# Nanobody edits against Protein C-ets-1-like

The target is Protein C-ets-1-like, from Bilateria.

Target sequence: MTEALKASFASWEKEQIRLNIVKDPRQWSESNVAQWLCWAIREFSLEGVTLHQFYMRGKDICSMGKESFLARAPPFMGDILWEHLEILQKGK

Starting nanobody, numbered sequentially along the chain: EVQLVESGGGLVQAGESLRLSCAASGSFSEIYFVGWYRQPPGKQREGVAAILAIAGEKYAESVKGRFAISKANAKNTVYLQMNSLRPEDTAVYYCKVHQFIRYYWGQGTQVTVSS

Backbone model:
């Protein structure tokens, strides 16, 4: 894991605390998912990703499966989101 | 700021190989995404291959086993080795890099595969 990625993960942890978002993404509200996406789009420069693509609860986004998740996002940009979501589901 | 220059495109016959290069100027440190996209004639730009710091190498299904992405950090260069080329691989190929909160596109290089 590069130093840039470590800094990005720390940035999310700070944002999460600031916005009082629970650690387990399966418990996120639609608003919490949107907040995570806004952060990720800025942090990783996710060209072509919009909030509309994942307007749903954390339970739903975590349970749709990788193939369905990736189909909702532009090429490769969804892989970045998916891997971060996987890391968050595992508690880091 | 990063500037990207692709090279290595050209006209080849089906079954042949090409190697594309994408040379970066400026700082190449803290790169967490490098990738190749292509735009076939009359179609939308599509992803081809990428190296993601978070997830490793990713390939479009249509190129798996034929194309290989690599990078040489010492040379600030990303490569796309394209083997067993087919006419449907004809496209303008673009490299893309994400660094910090910005992304950069190359100008594109034309690859034409005749039957």
């Amino acid at each position: 894991m590069t130093e840039a990625l470590k800094a990005s993960f720390a940035s999310w942890e700070k944002e999460q605390i600031r916005l009082n978002i629970v650690k387990d993404p399966r418990q996120w509200s639609e608003s919490n998912v949107a907040q995570w996406l806004c952060w990720a789009i800025r942090e990783f420069s996710l060209e072509g990703v919009t909030l509309h693509q994942f307007y749903m609860r954390g339970k739903d986004i975590c349970s749709m499966g990788k193939e369905s998740f990736l189909a909702r996002a532009p090429p490769f940009m969804g892989d970045i989101l998916w891997e971060h979501l996987e890391i968050l589901q595992k508690g880091k | 700021e990063v500037q990207l220059v692709e090279s290595g495109g050209g006209l080849v016959q089906a079954g042949e190989s090409l190697r594309l290069s994408c040379a970066a100027s400026g700082s190449f440190s803290e790169i967490y995404f490098v990738g190749w996209y292509r735009q076939p004639p009359g179609k939308q730009r599509e992803g081809v291959a990428a190296i993601l710091a978070i997830a490793g190498e990713k390939y479009a299904e249509s190129v798996k086993g034929r194309f290989a992405i690599s990078k040489a950090n010492a040379k600030n260069t990303v490569y796309l080795q394209m083997n067993s080329l087919r006419p449907e691989d004809t496209a303008v190929y673009y490299c893309k890099v994400h660094q910090f909160i910005r992304y950069y596109w190359g100008q594109g290089t034309q690859v034409t595969v005749s039957s």

All structures and binding outcomes here are computed, and none has been checked by experiment.

## 1. Y103M

The first mutant carries Y103M in CDR3, and predicted binding is reduced relative to the template, our best design so far. The binder's tyrosine lies against S45 and E47 in a target loop, whereas methionine keeps only E47. A flat ring probably covers this stretch better than a thin, flexible chain. The starting design remains the template.

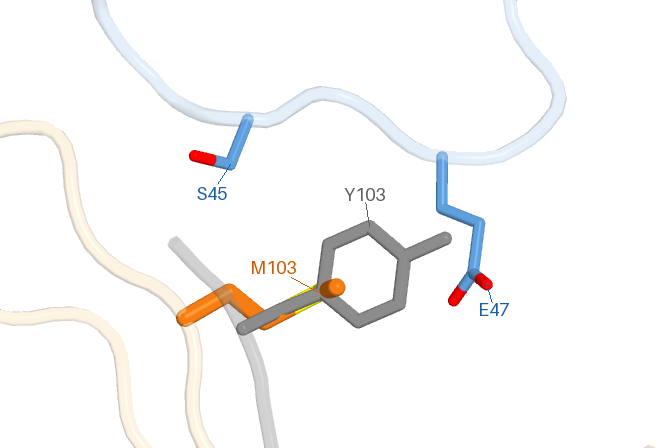
Y103M beside target S45 and E47, with the old side chain gray, the new one orange and target residues blue. Only one of the repeated predictions is pictured each time, with dashes for its possible hydrogen bonds; the discussion ignores those that don't recur across predictions.

## 2. E30F

E30F, in CDR1, is computed to be unfavorable. The binder's glutamate touches A4 in the target's N-terminal helix and hydrogen-bonds to its backbone. Phenylalanine still touches A4 but has no polar group to make that bond, a plausible cost. Binder I54 also slips away from target F9 and H84.

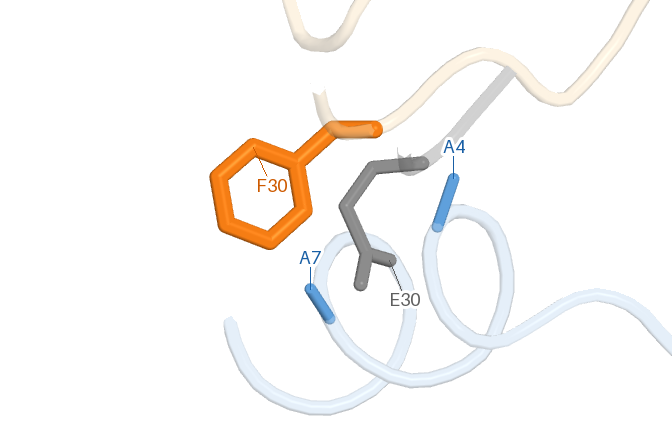
E30F near target A4 and A7, with the template laid onto the mutant's pose.

## 3. Y32G/R102Y

Pairing Y32G in CDR1 with R102Y in CDR3 is predicted to diminish binding severely. In the template, Y32 rests against target F44 and hydrogen-bonds to its backbone, while R102 bonds to target S45 through its own main chain. The mutant cannot be placed reliably, so its contacts are unknown. I suspect the missing Y32 side chain, though the pair does not isolate it.

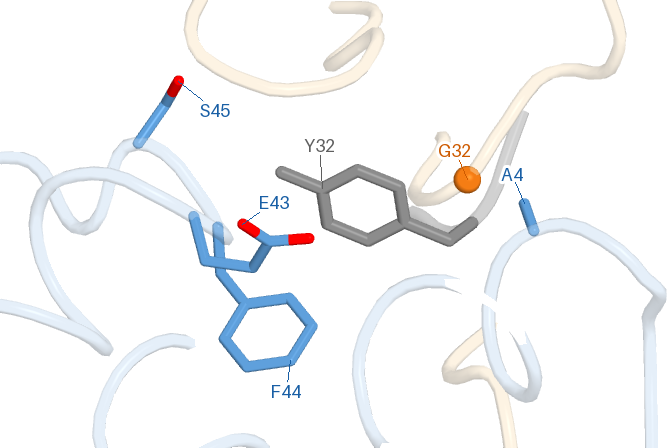
Y32G with target A4, E43, F44 and S45.

## 4. F100L/R102S

The CDR3 double mutant F100L/R102S ranks worse. Binder F100 only grazes target E43 and S45, and leucine is similarly tentative near A4, S8 and E43. Serine preserves the main-chain bond from position 102 to target S45. Elsewhere, binder Y32 gains target I80 and binder I54 loses target H84. These modest shifts do not explain the decline.

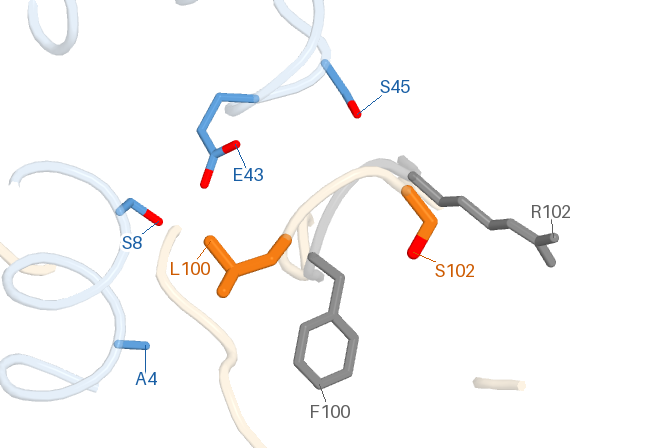
F100L/R102S with target A4, S8, E43 and S45.

## 5. R102Q

With R102Q alone, predicted binding is essentially unchanged. Glutamine makes the same hydrogen bond to target S45 as arginine, because the bond comes from the binder's backbone. The positive charge at this position appears dispensable. With nothing gained, the template keeps its arginine.

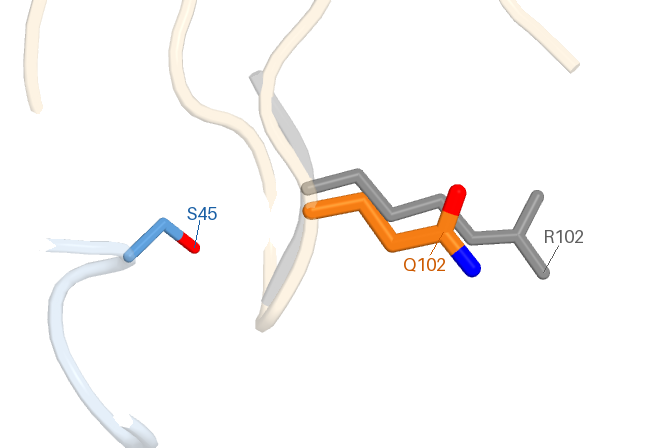
R102Q beside target S45.

## 6. F100Y/Y103W

F100Y/Y103W is predicted to be very harmful. In the template, F100 makes only glancing contact with the target and Y103 lies along target S45 and E47. Both edits enlarge a CDR3 ring, and the mutant has no dependable pose to inspect. Crowding against the target loop is possible, but we cannot assign it to either residue.

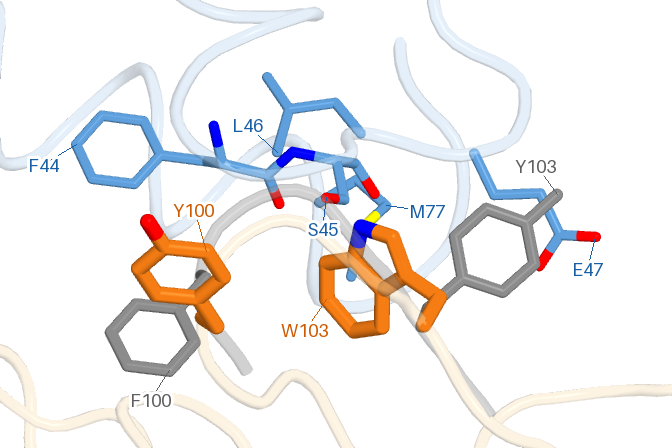
F100Y/Y103W laid onto the template's pose, with target F44, S45, L46, E47 and M77.

## 7. F33W

Predicted binding is reduced by F33W in CDR1. The binder's phenylalanine sits against the hydrophobic target pair F76 and M77. Tryptophan keeps M77 and reaches I80, but gives up F76. Nearby, binder E30 and Y32 lose their hydrogen bonds to the target backbone. The larger ring seems to unseat CDR1, and new contacts from binder H98 do not make up for it.

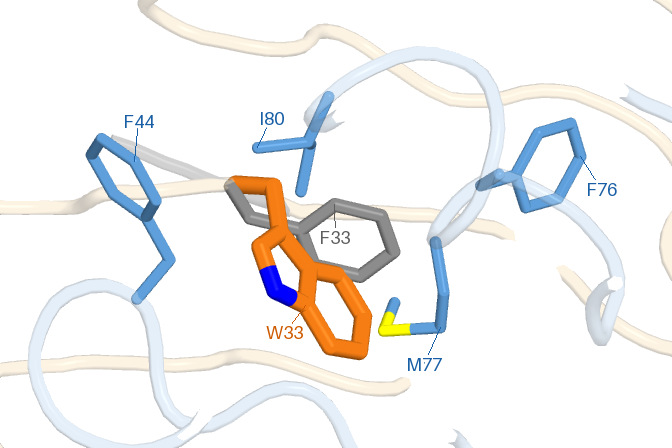
F33W among target F44, F76, M77 and I80.

## 8. I54Y/F100Y

Combining I54Y in CDR2 with F100Y is computed to be unfavorable. Binder I54 nestles between target helices, touching L5 and F9 on one side and I80, E83, H84 and I87 on the other. Tyrosine retains only L5 and E83. Binder Y100 just brushes target E43, and Y32 loses its bond to the backbone of target F44. A rigid ring may fit poorly at 54, although both edits could contribute.

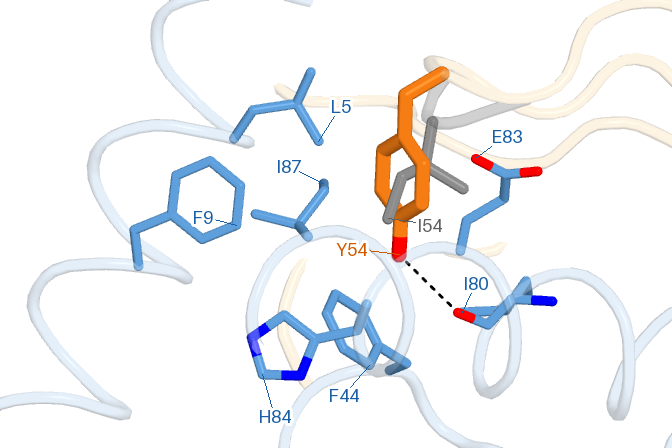
I54Y with target L5, F9, F44, I80, E83, H84 and I87.

## 9. I101K

I101K, in CDR3, is predicted to boost binding. The binder's isoleucine contributes a main-chain hydrogen bond to target S45, whereas lysine forms a salt bridge with target E43, at the end of a helix. Neighbors adjust too: binder Y103 gains a bond to the backbone of target F44 as H98 loses one. Giving the acidic side chain a positive partner is the likely benefit. This mutant becomes the template.

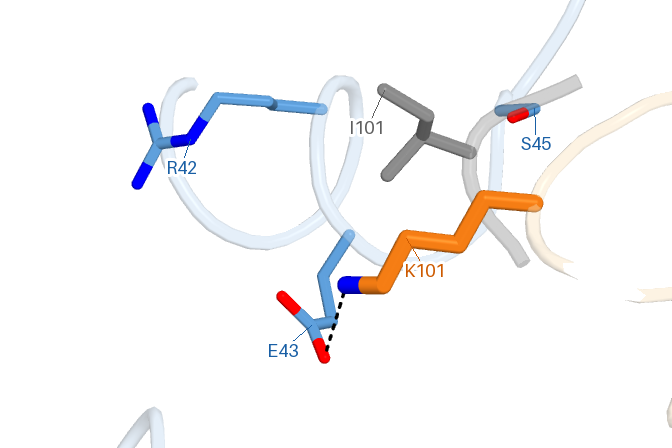
I101K near target R42, E43 and S45.

## 10. L52I/H98N

Adding L52I in CDR2 and H98N in CDR3 ranks better. Position 52 moves from target I80 to F76 and D79. Histidine 98 leans against target F44 and S45, but asparagine hydrogen-bonds to both backbones and makes a further bond to S45. Its small amide seems well suited to the exposed main chain there.

Binder Y37 and Q99 also gain hydrogen bonds, to target P75 and S45 respectively, while I54 loses target H84 and I87. The credit cannot be divided between the edits, and both enter the template.

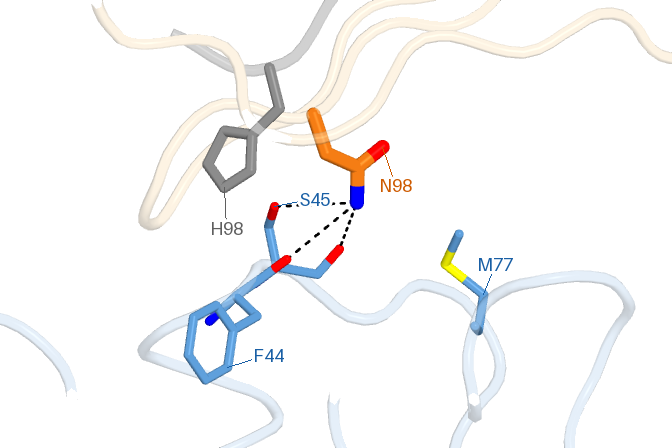
H98N with target F44, S45 and M77.

## 11. R102N/Y103F

R102N/Y103F is predicted to be harmless, ranking about level with the template. Asparagine keeps the main-chain bond to target S45, as glutamine did. Phenylalanine covers target S45 and E47 just as tyrosine does, which suggests that the ring at 103 matters more than its hydroxyl. Neither edit is carried forward.

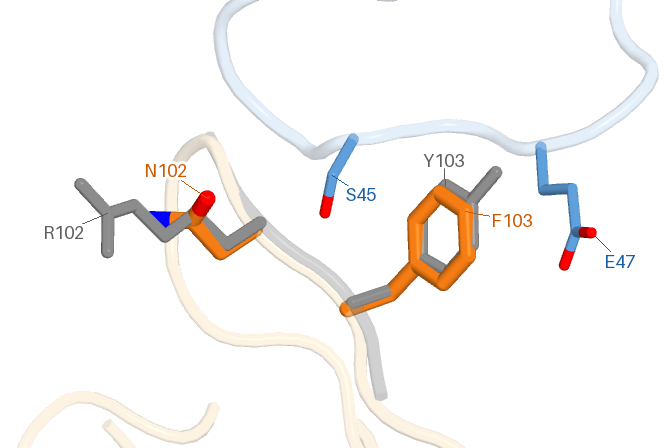
R102N/Y103F beside target S45 and E47.

## 12. Y103P

With Y103P, predicted binding is reduced. Like methionine earlier, proline touches target E47 but lets go of S45. It also restricts the binder's backbone and removes an amide hydrogen, which may disturb CDR3. Consistent with that, binder N98 loses a hydrogen bond to target S45. Farther off, binder Y37 loses its bond to target P75.

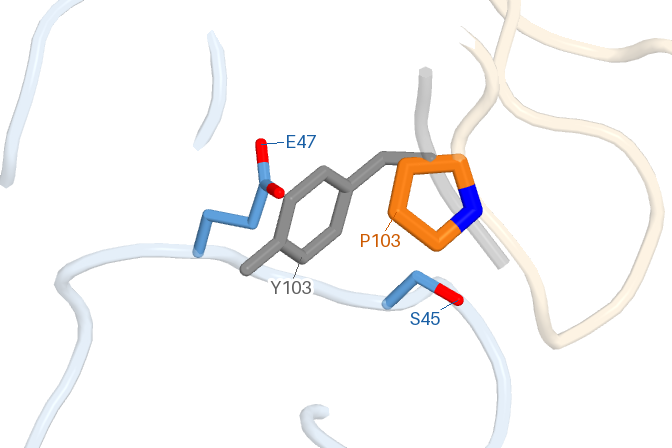
Y103P beside target S45 and E47.

## 13. F33Y/Y103E

F33Y/Y103E is computed to be strongly unfavorable. Tyrosine 33 retains the phenylalanine's contacts with target F76 and M77, but glutamate 103 hardly reaches S45 and no longer touches E47. Binder Y37 also parts from target P75 and F76. Replacing a ring with a negative charge near the acidic E47 is the more obvious liability, although the added hydroxyl at 33 may also cost something.

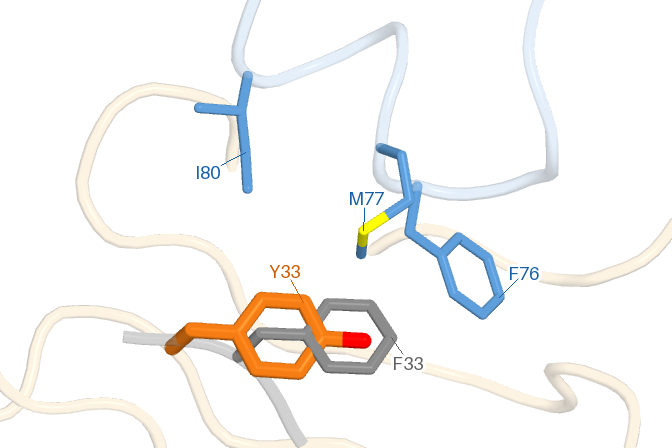
F33Y with target F76, M77 and I80.

## 14. G56R

The CDR2 edit G56R ranks worse. Glycine has no stable contact with the target, while arginine lies against target E83 and forms a salt bridge. Meanwhile binder I54 loses target I80, and binder Y32 and F100 lose target M1. Perhaps the loop needs glycine's conformational freedom, or the ion pair is worth less than the packing it displaces. A new salt bridge does not guarantee a gain.

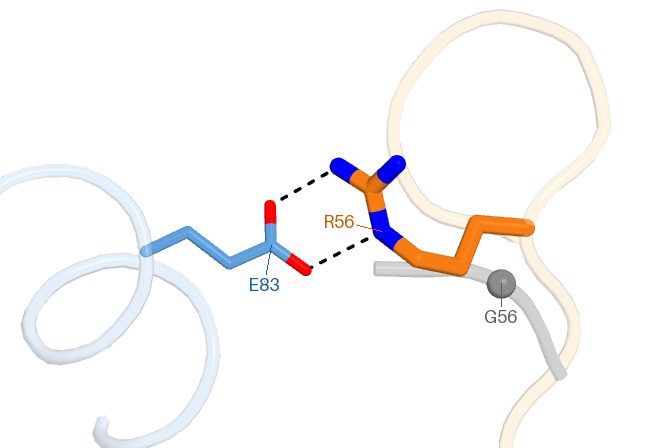
G56R beside target E83.

## 15. I54Q

I54Q is predicted to diminish binding. In the current template, the binder's isoleucine touches target L5, I80 and E83, and glutamine holds on to L5 alone. Binder F33 and I52 pick up target I80, but Y32 and F100 lose target M1. A polar amide is probably a poor match for this largely hydrophobic space between helices.

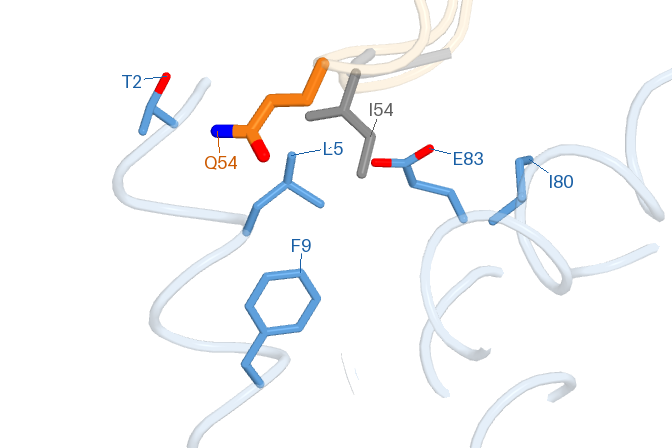
I54Q with target T2, L5, F9, I80 and E83.

## 16. Y32R/I54L

Y32R/I54L is predicted to be harmful. Binder Y32 touches target M1, F44 and I80 and bonds to the F44 backbone. Arginine exchanges all this for hydrogen bonds to S8 and the E43 backbone, plus a salt bridge with E43. Leucine 54 keeps the isoleucine's target partners and adds F9 and H84.

Binder Y37 and N98 lose their bonds to the backbones of target P75 and F44. The new polar contacts may not repay the lost aromatic packing, but this mutant alone cannot separate the edits.

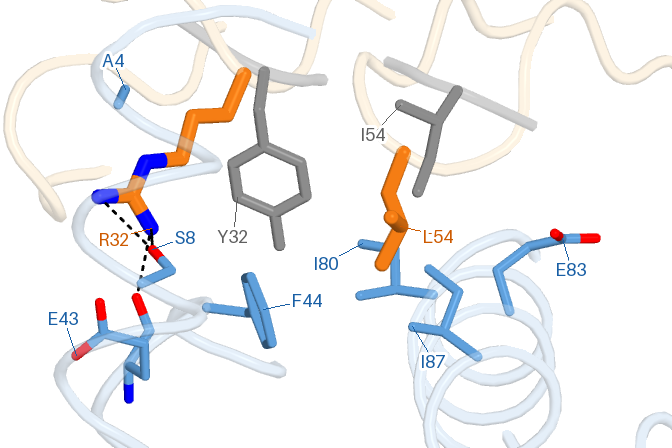
Y32R/I54L with target A4, S8, E43, F44, I80, E83 and I87.

## 17. A55T

A55T, in CDR2, leaves predicted binding about unchanged. The binder's alanine skims target D79 and E83, and the larger threonine makes firmer contact with E83. There seems to be room here, but little reward for filling it. Alanine stays in the template.

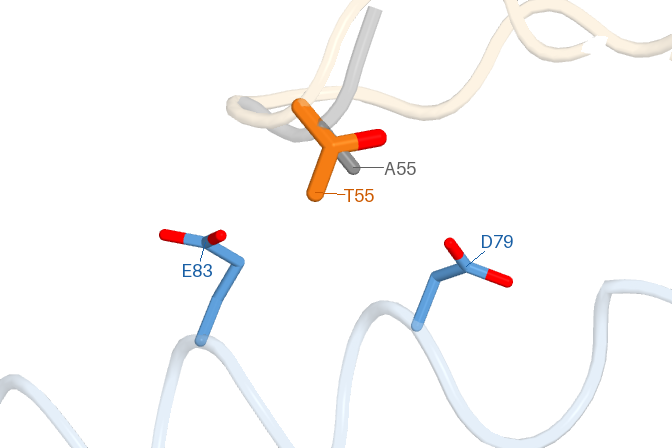
A55T near target D79 and E83.

## 18. F100Y

On its own, F100Y is computed to be roughly neutral. In this template, binder F100 sits against target M1, A4, L5 and F44, while tyrosine shifts to E43. Binder I54 regains target H84 and I87, but binder K58 loses a salt bridge with target D79. Gains and losses may cancel. This hints that the partner edits hurt mutants 6 and 8, though those had a different template. Phenylalanine is retained.

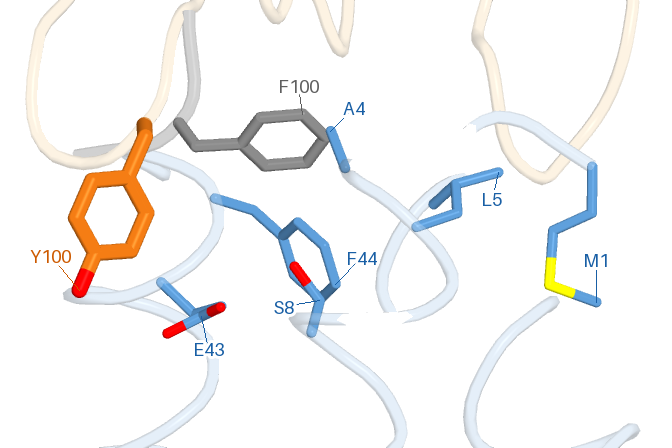
F100Y with target M1, A4, L5, S8, E43 and F44.

## 19. I54L

With I54L alone, predicted binding is improved. Leucine keeps target L5 and E83 and trades I80 for F9. It is as hydrophobic as isoleucine but branches farther from the backbone, which may help it reach the target's aromatic ring. Since mutant 16 was made on this same template, Y32R looks responsible for that decline. I54L is carried forward.

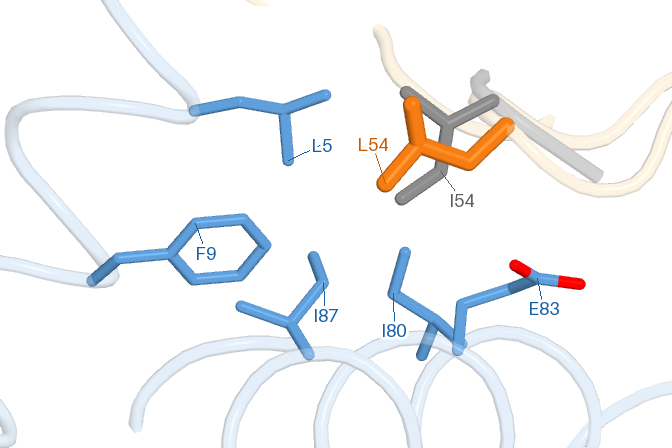
I54L with target L5, F9, I80, E83 and I87.

## The final design

The best design is L52I/I54L/H98N/I101K. It ranks far better than the starting nanobody, and its interface is predicted with confidence.

Final sequence: EVQLVESGGGLVQAGESLRLSCAASGSFSEIYFVGWYRQPPGKQREGVAAIIALAGEKYAESVKGRFAISKANAKNTVYLQMNSLRPEDTAVYYCKVNQFKRYYWGQGTQVTVSS

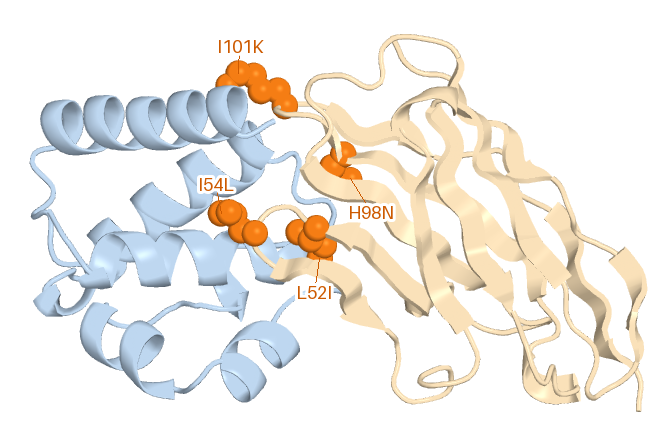
The final complex, with the target pale blue, the binder pale orange and side chains that differ from the start as orange spheres.

## What this target wants from a binder

The predictions favor well-fitted hydrophobic side chains against the target's nonpolar surface. Binder Y32 covers target M1, F44 and I80, with F100 also against F44 and the N-terminal helix. Binder F33, Y37, A50 and I52 surround target F76. At binder position 54, facing target L5 and F9, leucine is preferred to isoleucine, and both to glutamine.

Along target E43 to E47, the predictions favor hydrogen bonding and complementary charge. Binder K101 pairs with E43, and N98, introduced together with I52, bonds to the F44 and S45 backbones. Binder K96 and W105 engage target E47, and K58 pairs with target D79, though these were never varied. Position 103 does best with tyrosine or phenylalanine. Position 102 works through its backbone and tolerates glutamine or asparagine, while threonine at 55 and tyrosine at 100 make little difference.

The predictions argue against removing the ring at 32 or 103, enlarging F33 to tryptophan, or replacing E30 with phenylalanine. They also discourage arginine at 32 or 56, where a new salt bridge comes at the expense of existing packing.